# Fitting a nanobody to a GapR-like domain

A tryptophan, the largest of the amino acids, sits on a helix in the site this nanobody is designed to cover. Around it lie a phenylalanine, an isoleucine, a methionine and several polar and charged side chains. They belong to our target, a GapR-like DNA-binding domain-containing protein from Hyphomicrobiales.

Target sequence: MTGDGQLRAFIERVLRLKDEQDALAADIREVYAEAARRGISKTTLGMMVRDERQARQGWQVYFAIFPGACLLKIGISRNVERRLETLSYIRGEKAALLGSFPSTFPMEGWYHAQFGAFRLHGEYFALNDITRQMAREIIERETCEAEAA

Starting nanobody: EVQLLESGGGLVQAGDSLRLSCAASGRTDGVQVMGWFRQAPGKEREFVAAIVLKFGITYYADSVKGRFTISRDNAKNTVYLQMNSLKPEDTAIYYCAAIEPPEDPSDPAGRPKFYWGQGTQVTVSS

A model of the two together, with the target as the first chain:
């Protein structure tokens, strides 16, 4: 195939994919329009879809402890199990998971702010009766909300 | 230095209500959480309730959830514990606590500072 023919083939492939993008965008607009006819606002549907896509990306806020060091870690990861293995290796103590749930980066920041009085170096917090109960209540609330949805 | 003064304890009957107060004085600017603990005879001190002062967010031990309410009056540097539907199991000395973050957040050995009141007795009779 000559250089001109090869270039044209790539152009045609990209144009075809862009046509497919446009068709899918039109299909999505029709789904929103159908929802609106059934009383679901486009704004509400759009926000729920965005939240679901973030959840499907696998981001979870997790609360883990290092009991020997009396530390609480509040973080976010797409693979909590692997993250805990890494943290355990770095610290030389096995992390124990208190709980995790689908969430977002702004929500992780909000939890860090709630625990501010207990914040230590990095993203670690002091583990005590207060912080353990705070973590337990957050995990219960977020897990119960996910089940109800 | 933070000093805490509890008040409002007493003897009540099961089912009654009681309101505890804790006034903070001294250098209170660094206090970020205030709360209540209790200690029954022969038992370890246990967490009851806490409030994150900046946000007004509250947390409760399972044994008191739905019956006790912690609240604050930032102008008076005071927190309250409203105790409703009291049970004999709630009999304890109630301690107010105030919590500051560590002075040096870069020190890995640093821990939050806990300040404690002297305690106020709550006795719930059958």

Residues are numbered sequentially along each chain, with no antibody numbering scheme. All structures here are computed, and so is every gain or loss in binding, with none checked by experiment.

In the starting model, the nanobody's CDR2 loop lies against the target's W110 and Q114, while CDR1 and CDR3 meet the target's A117 and F118. Framework residues cover the target's I130 and Q133. Each round makes one mutation in the nanobody and compares the result with the baseline, the best design up to that point.

## I99→L

What happens when I99 in CDR3 becomes its isomer, leucine? I99→L is predicted to weaken binding sharply. The isoleucine packs against the target's F118 and I130, whereas the leucine variant cannot be placed on the target with confidence. The two side chains are equally large and greasy but branch at different carbons, which suggests that shape matters here.

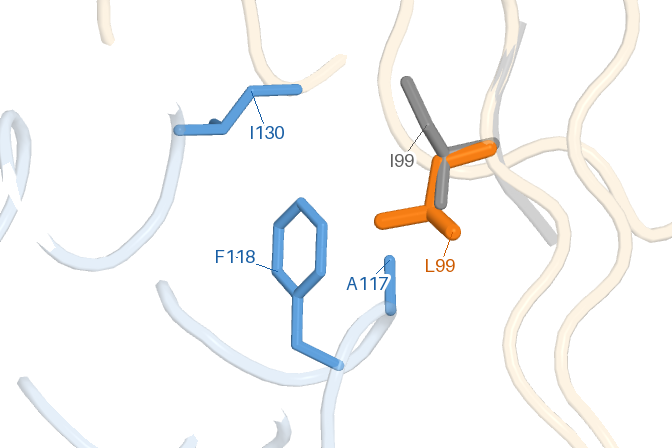
I99→L laid onto the baseline pose near A117, F118 and I130, with the old side chain gray, the new one orange and target residues blue. These views use one predicted model apiece and draw its polar contacts as dashes; only those that persist from model to model count as bonds in the text.

## Q32→E

How does an acid fare in place of the amide at CDR1 position 32? Q32→E leaves predicted binding about where it was. Like glutamine, glutamate rests on the target's A117 and hydrogen bonds to its backbone. The added charge seems to make little difference, and the baseline keeps Q32.

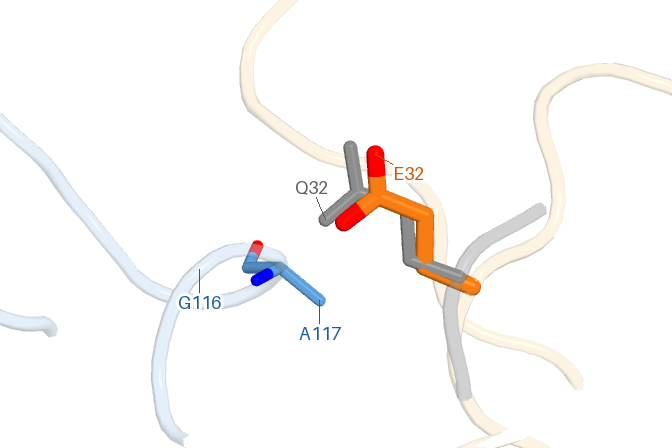
Q32→E beside the target's G116 and A117.

## Y59→H

What does histidine do at position 59 in CDR2? The prediction for Y59→H is much weaker binding. Tyrosine hydrogen bonds to the target's Q114 and packs on its M134 and E137, but with histidine no reliable complex emerges. A smaller, more polar ring is probably a poor partner for the methionine.

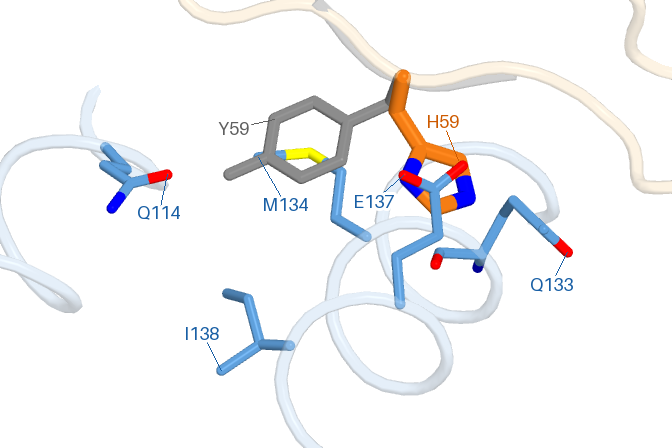
Y59→H superimposed on the baseline pose, with target residues Q114, Q133, M134, E137 and I138.

## Q32→S

And serine at position 32? Q32→S is predicted to weaken binding severely. The model no longer settles on a position for the nanobody, so there are no new contacts to inspect. Glutamine and glutamate both reach the backbone of the target's A117, and serine, though polar, may simply be too short.

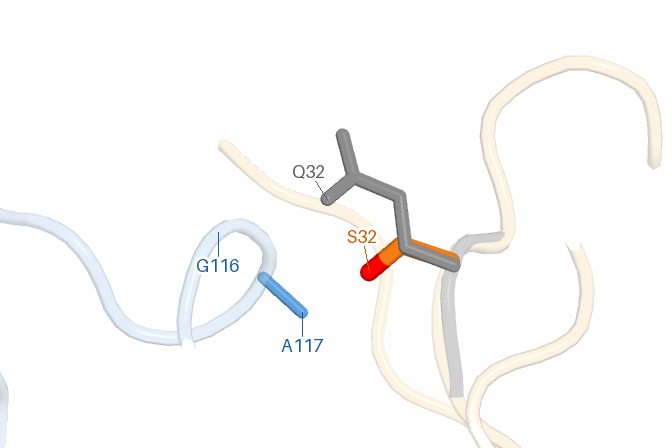
Q32→S overlaid on the baseline pose next to the target's G116 and A117.

## P101→I

How does isoleucine compare with the proline at CDR3 position 101? Predicted binding falls steeply with P101→I. Proline sits against the target's A117, while the variant has no trustworthy bound arrangement. Isoleucine could crowd this spot, or the loop could depend on the way proline's ring restrains the backbone.

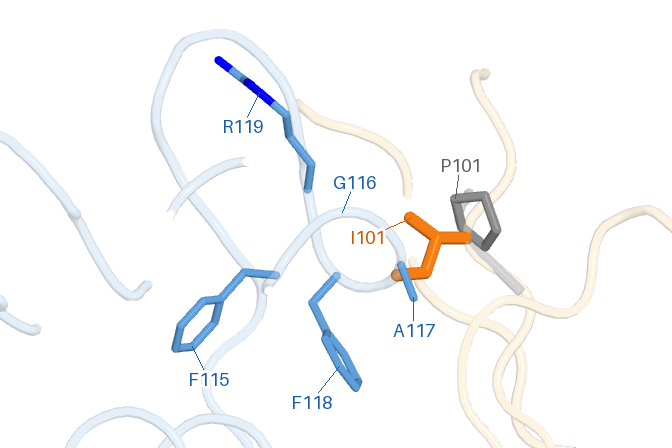
P101→I set onto the baseline pose, alongside target residues F115 through R119.

## G110→Y

What follows when the nanobody's G110, in CDR3, becomes tyrosine? G110→Y is predicted to weaken binding greatly. The glycine only grazes the target's L120, and with tyrosine the docking becomes uncertain. So faint a contact explains little, but a large ring may not fit here or may bend the loop.

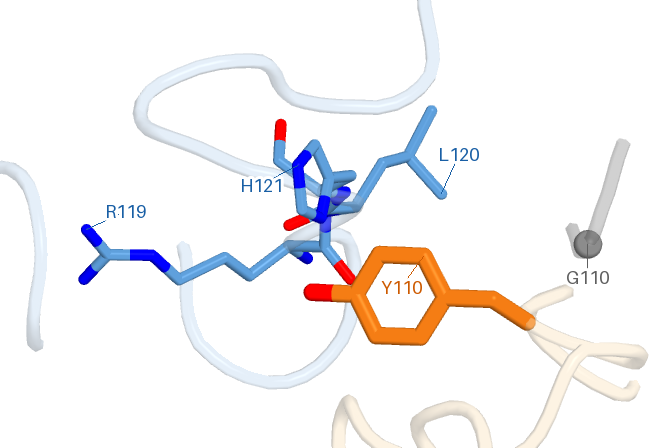
G110→Y laid onto the baseline pose near the target's R119, L120 and H121.

## P101→A

What about alanine at position 101? P101→A also brings a large predicted loss of binding. Proline's contact with the target's A117 again gives way to a complex the model cannot resolve. Since a smaller and a larger replacement both fare badly, crowding alone is an unlikely explanation, and proline's hold on the loop's shape is a better guess.

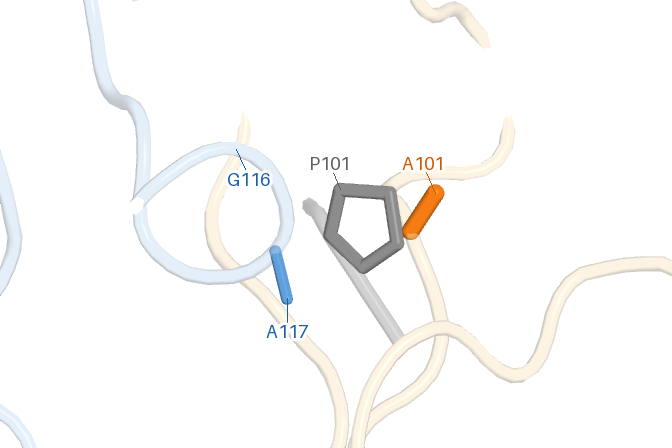
P101→A superimposed on the baseline pose beside the target's G116 and A117.

## Y59→R

How does a positive charge fare at position 59? Y59→R is predicted to weaken binding by a wide margin. Arginine could in principle pair with the target's E137, but no convincing binding mode appears. Tyrosine also covers the target's M134, and as with histidine, a polar replacement seems ill suited to that job.

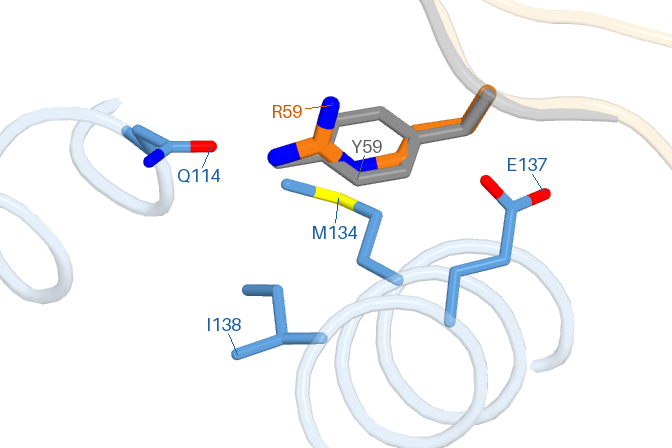
Y59→R overlaid on the baseline pose among target residues Q114, M134, E137 and I138.

## P112→N

What does asparagine do in place of P112 in CDR3? With P112→N, binding is expected to be far weaker. Proline nestles against the target's F118 and A126, while the variant's placement is unclear. Asparagine offers a polar amide to nonpolar partners and frees the backbone, and either could be costly.

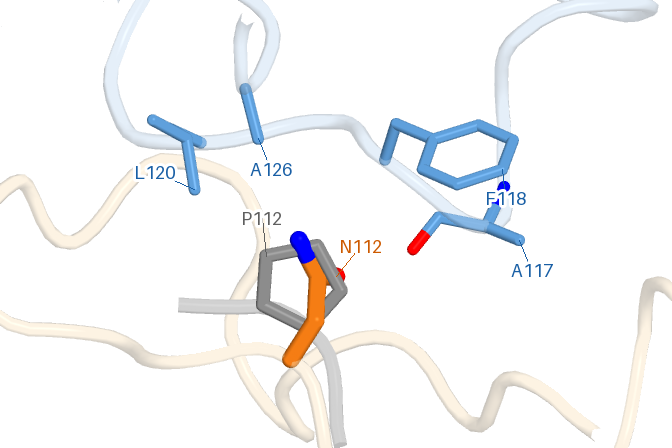
P112→N set onto the baseline pose, with target residues A117, F118, L120 and A126.

## F55→R

What happens when F55 in CDR2 becomes arginine? F55→R is predicted to weaken binding substantially. Phenylalanine lies against the target's W110, A113 and Q114, and without it the model finds no dependable fit. Arginine can stack on tryptophan in other settings, but this patch appears to prefer an uncharged ring.

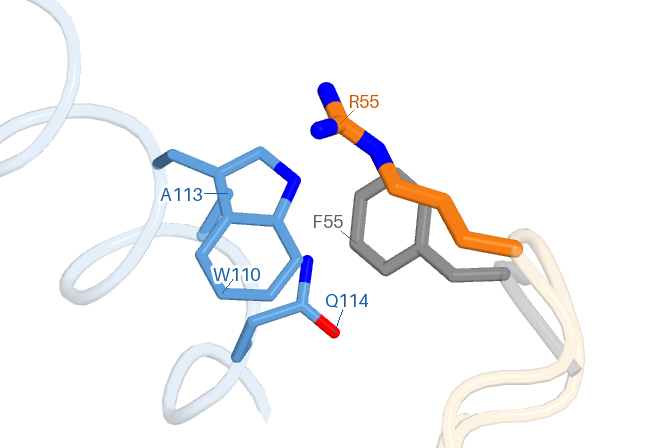
F55→R next to the target's W110, A113 and Q114.

## Y59→F

What is the effect of removing the hydroxyl from Y59? Y59→F is predicted to strengthen binding. The hydrogen bond to the target's Q114 disappears, but the ring stays on the target's M134 and E137 and, in this model, also reaches its I138.

A hydroxyl must shed water to enter an interface, and this one's hydrogen bond may not repay that cost. Together with the histidine and arginine results, this points to a preference for nonpolar surface. F59 joins the baseline.

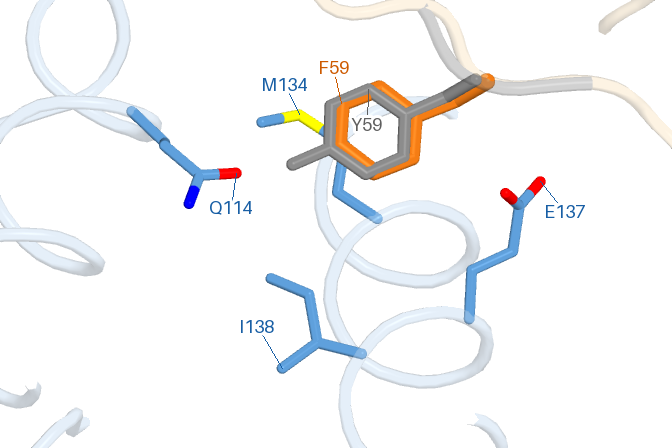
Y59→F with target residues Q114, M134, E137 and I138.

## G110→A

How does alanine do at the nanobody's position 110? Predicted binding strengthens with G110→A. Alanine, like glycine, just brushes the target's L120, so the contacts do not account for the gain. A methyl group may steady CDR3 without the bulk that tyrosine brings. The baseline now carries both F59 and A110.

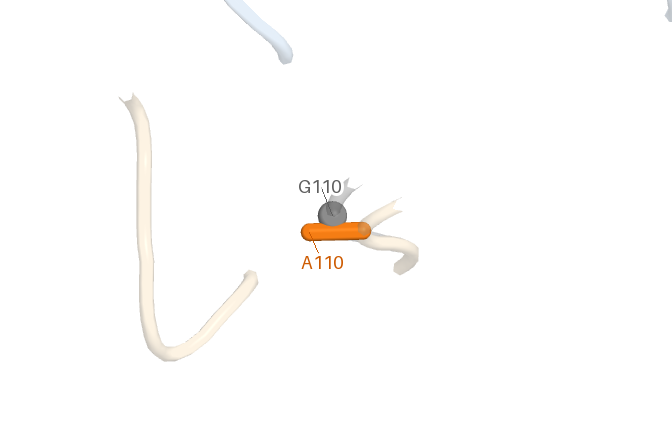
G110→A, with no target residue near enough to be drawn.

## I99→M

What does methionine make of position 99? I99→M is predicted to weaken binding heavily. Isoleucine's packing on the target's F118 and I130 is replaced by an ill-defined complex. Methionine is hydrophobic but unbranched and flexible. As with leucine, the likely lesson is that this spot needs isoleucine's particular shape, branched close to the backbone.

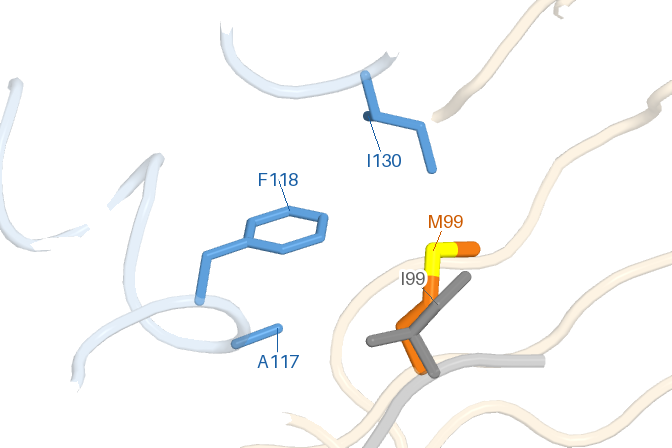
I99→M near the target's A117, F118 and I130.

## F59→L

How does leucine compare with phenylalanine at position 59? F59→L makes no clear difference to predicted binding. Leucine keeps the packing on the target's M134 but no longer lies against its E137.

Other contacts shift too. The nanobody's Y60 loses its backbone hydrogen bond to the target's E137, and its F114 leaves the target's I130, which its A50 now touches. Its K65 also comes near the target's like-charged R136. The even outcome suggests that covering the methionine with something nonpolar matters more than having a ring. The baseline keeps F59.

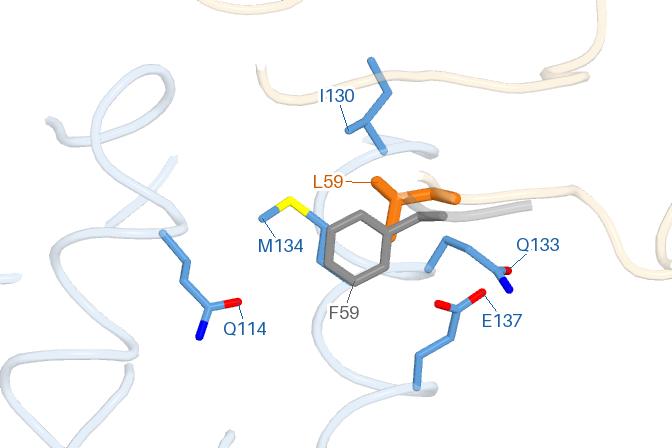
F59→L among target residues Q114, I130, Q133, M134 and E137.

## P112→L

And leucine at position 112? P112→L is predicted to weaken binding a great deal. Leucine still packs on the target's F118 and A126, but its neighbors let go: the nanobody's R111 comes off the target's L120, and its F114 comes off the target's I130. With polar asparagine and nonpolar leucine both faring badly, proline probably serves to position this stretch of CDR3.

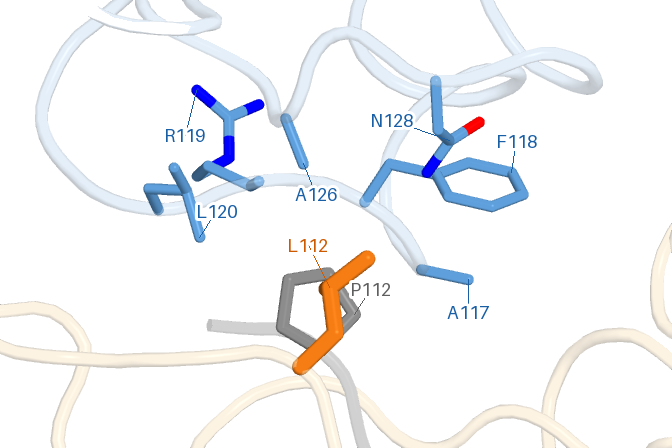
P112→L with target residues A117, F118, R119, L120, A126 and N128.

## V52→E

What does glutamate do in place of V52 in CDR2? The model predicts much weaker binding for V52→E. Valine lightly touches the target's Q114 and M134, and glutamate keeps only a glancing contact with Q114. That change seems too small to explain the loss. One possibility is that the charge is partly shielded from water with no partner to offset it.

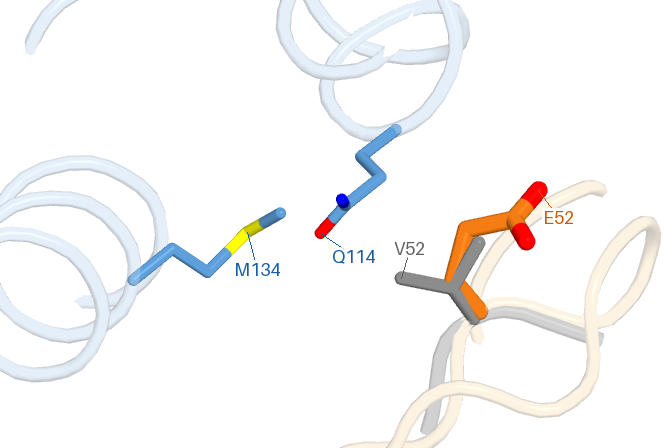
V52→E beside the target's Q114 and M134.

## The resulting design

The best design overall carries Y59→F/G110→A and is predicted to bind far more strongly than the starting nanobody, although confidence in its modelled interface is only moderate.

Final nanobody: EVQLLESGGGLVQAGDSLRLSCAASGRTDGVQVMGWFRQAPGKEREFVAAIVLKFGITFYADSVKGRFTISRDNAKNTVYLQMNSLKPEDTAIYYCAAIEPPEDPSDPAARPKFYWGQGTQVTVSS

Most of the original contacts persist. The nanobody's D62 now forms a salt bridge with the target's R136 in place of a hydrogen bond to Q133, its P102 rests on the target's R119, and its I57 no longer packs on the target's W110. F59 lies on the target's M134 and E137, but the I138 contact is absent from this model.

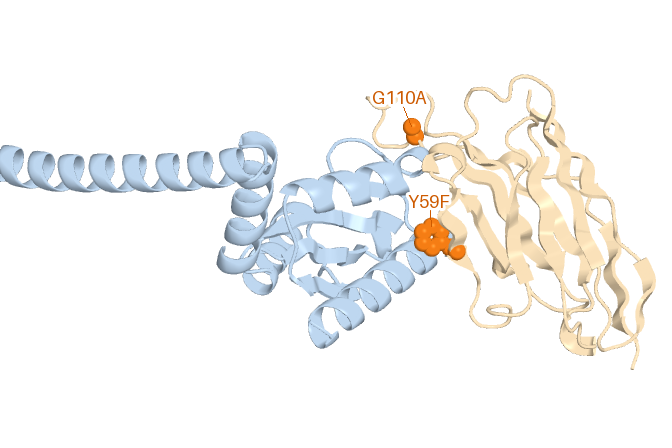
The final complex, with the target pale blue, the nanobody pale orange and the side chains that differ from the start as orange spheres.

## What this target wants from a binder

The predictions favor close-fitting nonpolar side chains over the target's hydrophobic patches. Its F118 and I130 suit isoleucine at nanobody position 99, where even leucine and methionine are poor substitutes. Its W110 suits phenylalanine at 55 over arginine. Its M134 suits phenylalanine or leucine at 59, while histidine and arginine there, or glutamate at 52, are best avoided.

They also favor preserving the shape of CDR3, with prolines at 101 and 112 and a small residue at 110, where alanine beats glycine and tyrosine fares badly. Position 32 appears to need the reach of glutamine or glutamate to hydrogen bond with the backbone of the target's A117.

The nanobody's framework completes the modelled interface. F37 and F47 cover the target's I130, the backbone of Y60 hydrogen bonds to the target's Q133 and E137, and D62 and K65 pair with the target's R136 and E137. None of these framework positions is mutated here, so their value rests on the modelled structure alone.